Fitting a nanobody to a polymer-forming cytoskeletal protein

This site poses a problem of mixed chemistry: its strands and loops put greasy, polar and charged side chains close together, and a binder must cover the first kind without stranding the others. The target is a polymer-forming cytoskeletal protein from an Alphaproteobacteria bacterium. All structures here are computed, and every effect on binding is a model's judgment of the interface, with nothing measured.

Target: MGAPERQKDTRRMLTVGADILLKGEIATCDRLVIEGKVDATLNDVVTVEIAESGSFKGNATIENAEISGLFEGDLVVRGRLVINATGKVRGKITYGEIEIARGGELTGEIKIISAAGTGYQTRGNREKSREEKEKVAA

Starting nanobody: QVKLEESGGGLVQAGGSLRLSCAASGSTSSLNIMGWFRQAPGKEREFVADIRLKSGRTYYADSVKGRFTIYRDNYKNTVYLQMNSLKPEDTAVYYCNAFDQEDWEFYWGQGTQVTVSS

In silico complex, binder last:
Amino acid sequence: MGAPERQKDTRRMLTVGADILLKGEIATCDRLVIEGKVDATLNDVVTVEIAESGSFKGNATIENAEISGLFEGDLVVRGRLVINATGKVRGKITYGEIEIARGGELTGEIKIISAAGTGYQTRGNREKSREEKEKVAA
Amino acid sequence: QVKLEESGGGLVQAGGSLRLSCAASGSTSSLNIMGWFRQAPGKEREFVADIRLKSGRTYYADSVKGRFTIYRDNYKNTVYLQMNSLKPEDTAVYYCNAFDQEDWEFYWGQGTQVTVSS
């Protein structure tokens, strides 16, 4: 019997304070709090909180997010996405569950992970965009 | 393209155990997360568990924590869901799910039925 794969559970926390600009990649982070500006790719980040003063631009794959500031880019939240009253989220957004407070904004291409329509693989042969492009190829 | 194949579902009495398997094939090198969702009749599909393929970190829904264990086979692009102490409330179609970081796409299996009788 395989035991759960348990990382040594050190809470790795990073806070990007107001007036700070961070660019790059953040990975293997348990909790990220953004009060300043982050332009980055987030990989293997568990929880992200964007404060009202904070902004994020880039790509993020996370488990849970609470957004009171600005998010712009590609966002996958596999668990719960919370957009507070001052939060503004724009881009290609995919979530497991969502909560939007009155005043919160969510715009762009928006999908729920769990709503695959018929509930399982219905795609089959969905490379059809190739079959329809044979005349516009350069 | 990634193809996910589930196996291991079936009928079991409450208190019993099952192990689900999901094998990924195709262009799997940029998959970074694999896991399981489930959908009971009349309910929305819900998250169950997932695992980060590089770090091995795991995450569980509260309703299954302590009873279910997700783990991976490092050699075969396969993840497993060991389900212990099963309850009738665990009855659902279980879907394997993978996320490919490079093409930014989700892949789903066809689902496998788990039925827990009281």

Numbering is sequential along each chain and follows no antibody scheme. Each mutant is made from the reference, the best design so far, and compared with it. Mutations are always in the binder.

Q: Phe99 in CDR3 rests on target Thr61 and Val76. What does F99W do?

A: Predicted affinity falls, and the mutant has no reliable pose. The larger indole ring may not fit the space.

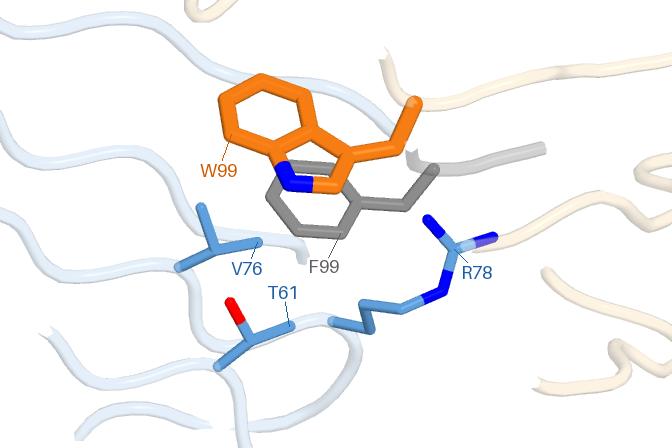
F99W near target Thr61, Val76 and Arg78, with the old side chain gray, the new one orange and target residues blue. Only one of the repeated predictions is pictured each time, with dashes for its possible hydrogen bonds; the text counts only contacts that most of the models share.

Q: Phe106, also in CDR3, lies against target Val76, Thr94 and Ile113. How does F106L fare?

A: It ranks worse and cannot be placed with confidence. Leucine is hydrophobic too, but probably covers this patch less fully than a flat ring.

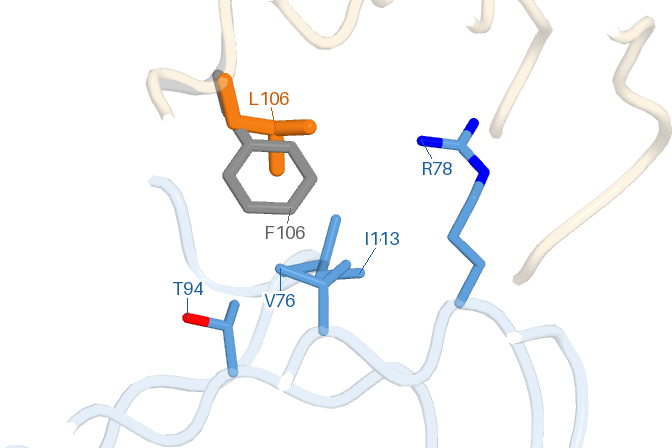
F106L, laid onto the earlier pose, near target Val76, Thr94 and Ile113.

Q: Arg57 in CDR2 forms a salt bridge with target Asp30, while Trp104 in CDR3 touches target Asn59, Asp74, Val76 and Lys92. What follows from R57S with W104F?

A: Predicted affinity drops, and the pose is uncertain. The pair removes a charge and shrinks a ring, and this mutant cannot separate the two effects.

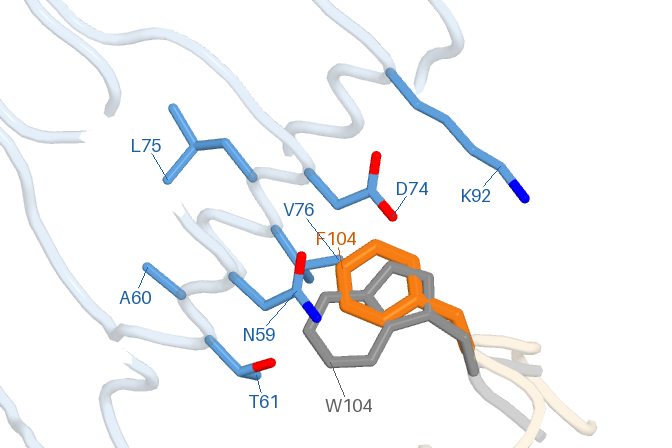
W104F near target Asn59, Asp74, Val76 and Lys92.

Q: Arg52 in CDR2 touches target Asp44 and pairs with target Glu63. What about R52K?

A: The mutant ranks worse, without a dependable pose. Lysine keeps the charge, so arginine's broad, flat end may be what is missed.

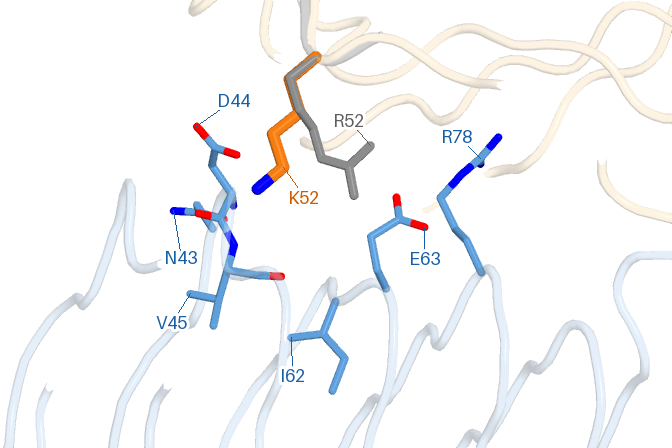
R52K, laid onto the earlier pose, near target Asp44 and Glu63.

Q: F99Y adds a hydroxyl to the ring lying on target Thr61 and Val76. What happens?

A: Predicted affinity falls. No trustworthy pose emerges, so contacts cannot explain why.

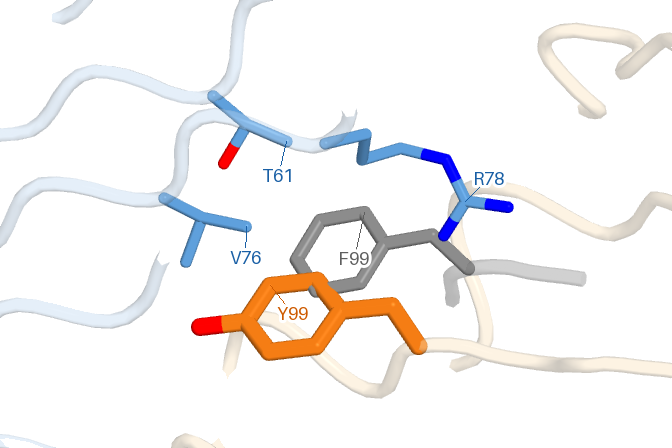
F99Y near target Thr61, Val76 and Arg78.

Q: Ile33 in CDR1 touches only target Arg78. What does I33W do?

A: Predicted affinity rises sharply, and this mutant becomes the reference. Trp33 reaches target Thr61 and Val76 as well as Arg78. The pose shifts, bringing binder Asn32 and Gln101 to target Asn43, and binder Phe47 onto Arg78. The broad ring probably fills space that isoleucine leaves open.

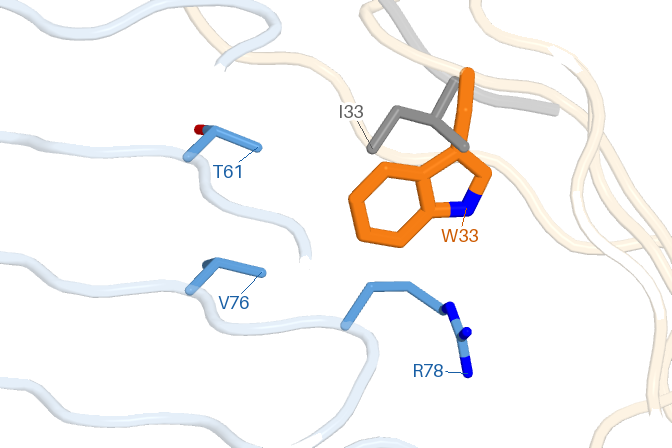
I33W near target Thr61, Val76 and Arg78, with the old binder laid onto the new pose.

Q: With Trp33 present, Phe99 still sits on target Thr61 and Val76. How does F99L compare?

A: It ranks far worse, and its placement is unreliable. This spot seems to need an aromatic face, which a branched side chain cannot offer.

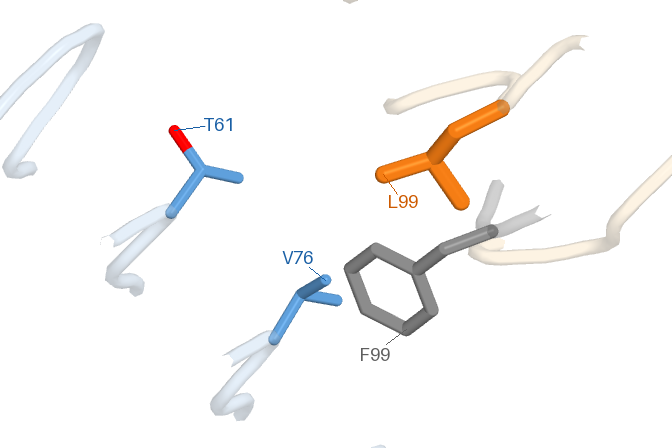
F99L near target Thr61 and Val76.

Q: Arg52 pairs with target Glu63 and touches Asp44, but also lies near the target's positive Arg78. Phe99 covers target Thr61 and Val76. What comes of R52W with F99Y?

A: The pair ranks better, and both mutations carry forward. In a shifted pose, Trp52 spreads across target Asp44, Thr61, Ile62, Glu63 and Arg78 and hydrogen-bonds to Glu63, while Tyr99 keeps the old ring's partners. Binder Lys54 gains target Ala27 and Thr28, and binder Trp104 leaves target Leu75 and Val76. Wider coverage and less charge repulsion may explain the gain, but neither mutation is tried alone on this reference.

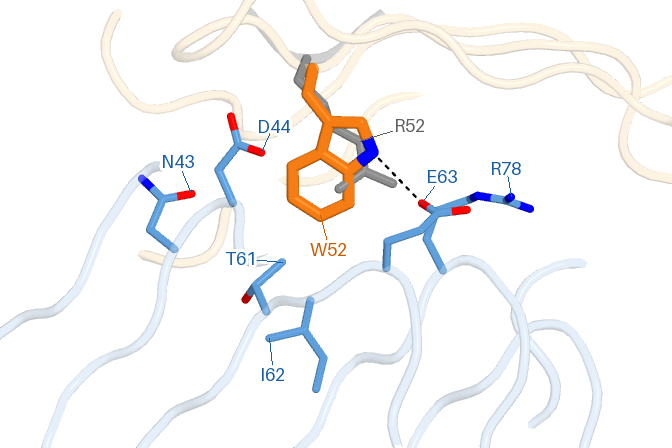
R52W near target Asp44, Thr61, Ile62, Glu63 and Arg78.

Q: Trp52 now spans that surface, from target Asp44 to Arg78. What is the effect of W52G?

A: Predicted affinity falls steeply. Gly52 only grazes Arg78, and as the binder shifts, its Trp33 loses target Ile113 and its Phe47 loses Arg78. New bonds from binder Arg57 and Tyr59 to target Glu63 do not compensate. Glycine also lacks a charge, so the ring itself appears to matter.

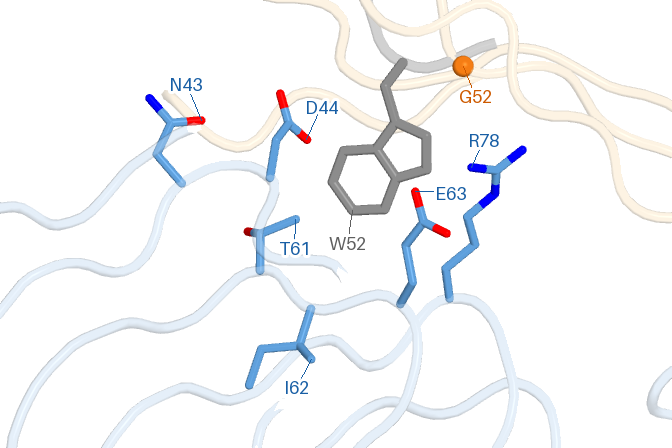
W52G near target Asp44, Thr61, Glu63 and Arg78.

Q: In the current reference, Trp104 touches only target Asp74. How does W104L fare?

A: Predicted affinity rises, making this the new reference. Leu104 keeps the Asp74 contact, and the pose adjusts so that binder Gln101 gains a backbone hydrogen bond to target Asn59. Trimming an underused ring may let CDR3 settle more closely.

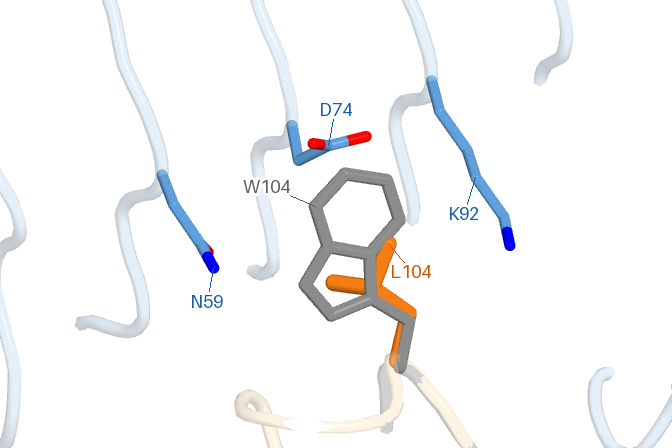
W104L near target Asn59, Asp74 and Lys92, with the old binder laid onto the new pose.

Q: Gln101 in CDR3 hydrogen-bonds to target Asn59, Thr61 and the backbone of Leu42. What does Q101D do?

A: It ranks far worse. Asp101 trades that network for a hydrogen bond to target Asn43, and binder Leu104 slips off target Asp74. Aspartate is shorter and its side chain cannot donate hydrogen bonds, which probably accounts for the loss.

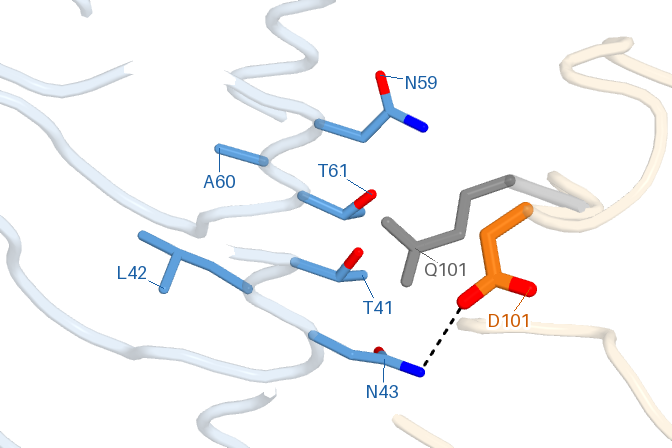
Q101D near target Leu42, Asn43, Asn59 and Thr61.

Q: Asn32 in CDR1 hydrogen-bonds to target Asn43 and touches Thr61. What about N32T?

A: Predicted affinity is about the same, and the reference stays. Thr32 touches both partners without the hydrogen bond, and a shift brings binder Lys54 against target Asp44. That bond seems dispensable, or else the new packing offsets it.

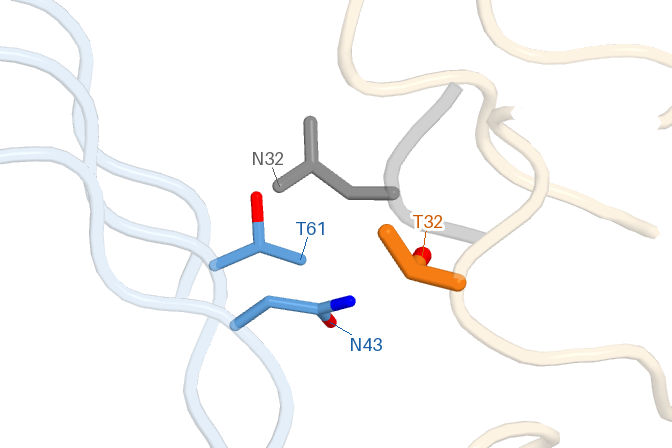
N32T near target Asn43 and Thr61.

Q: Asp50 in CDR2 forms a salt bridge with target Arg78, though it lies near the target's negative Glu63. Tyr99 rests on target Thr61 and Val76. What results from D50Q with Y99W?

A: Predicted affinity drops sharply. Gln50 hydrogen-bonds to Arg78, and Trp99 keeps its partners while adding a hydrogen bond to Thr61. However, binder Trp33 loses Thr61 and Val76, and binder Trp52 loses Arg78. Crowding by Trp99 would fit the earlier F99W result, but the lost salt bridge could also be responsible.

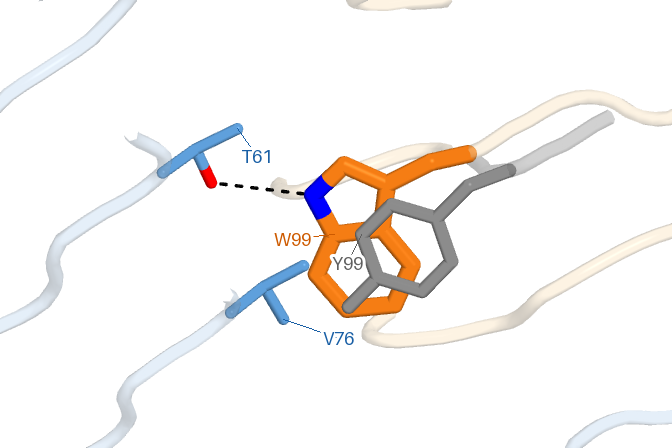
Y99W near target Thr61 and Val76.

Q: Gln101 still links target Leu42, Asn59 and Thr61. How does Q101K compare?

A: This mutant ranks far worse. Lys101 merely brushes target Asn43, and binder Asn32 loses its bond to that residue as the pose moves. Since both charges fare poorly here, the site probably favors a neutral amide that can both donate and accept hydrogen bonds.

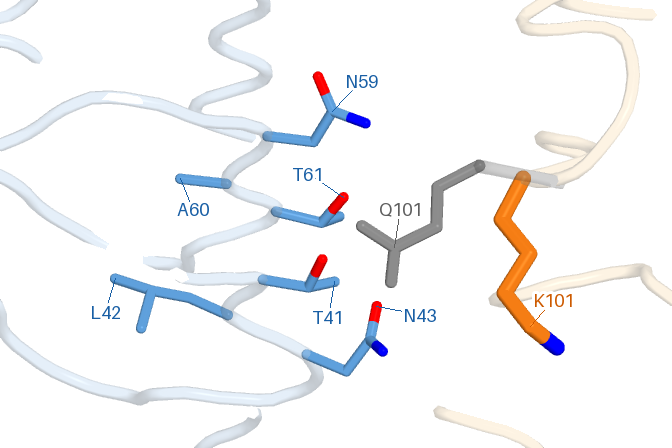
Q101K near target Leu42, Asn43, Asn59 and Thr61.

Q: Arg57 pairs with target Asp30 and touches Val46, with the target's positive Lys8 and Arg12 nearby. What does R57S do alone?

A: Predicted affinity falls a long way. Ser57 makes no lasting target contact, and binder Trp52 comes away from target Arg78. The salt bridge and packing apparently outweigh the nearby repulsion.

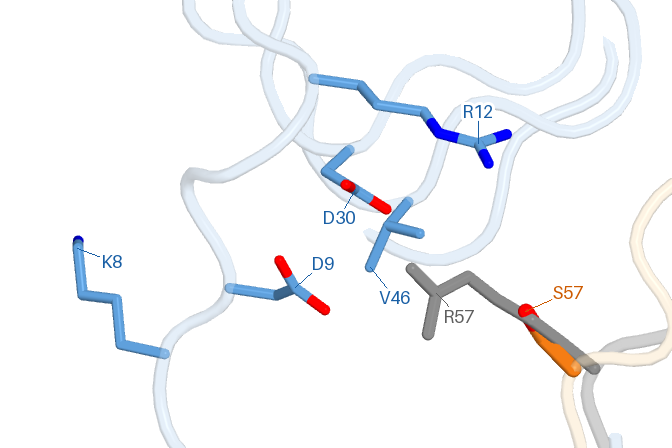
R57S near target Lys8, Arg12, Asp30 and Val46.

The best design overall carries I33W, R52W, F99Y and W104L. It ranks far better than the start, and its interface is predicted with confidence.

Final nanobody: QVKLEESGGGLVQAGGSLRLSCAASGSTSSLNWMGWFRQAPGKEREFVADIWLKSGRTYYADSVKGRFTIYRDNYKNTVYLQMNSLKPEDTAVYYCNAYDQEDLEFYWGQGTQVTVSS

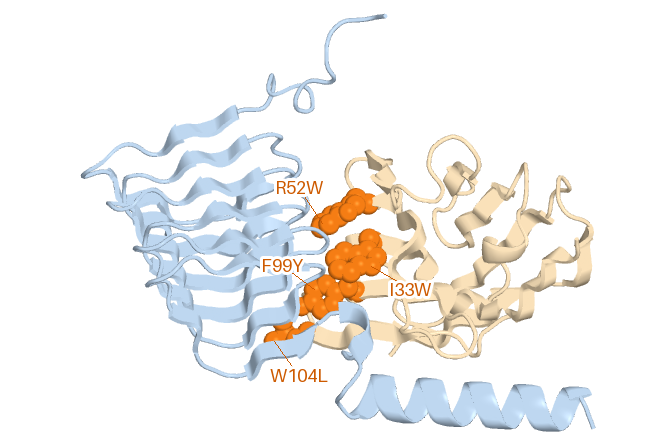
The final complex, with the target pale blue, the binder pale orange and side chains that differ from the start as orange spheres.

The predictions favor an aromatic core over target Thr61, Val76 and Arg78, made of tryptophans at binder positions 33 and 52 and a medium-sized ring at 99. Tyrosine serves at 99 alongside Trp52, although it ranks below phenylalanine in the starting design. Binder Phe106 extends this cover to target Thr94 and Ile113.

Around the core, the predictions favor glutamine at binder position 101 for target Leu42, Asn59 and Thr61, arginine at 57 for target Asp30, and leucine over tryptophan at 104 in the later pose. Binder Asp50 pairs with target Arg78 but is never tested alone, and binder position 32 accepts asparagine or threonine. The changes to avoid are a charge at 101, leucine at 99 or 106, tryptophan at 99, lysine or glycine at 52, and serine at 57.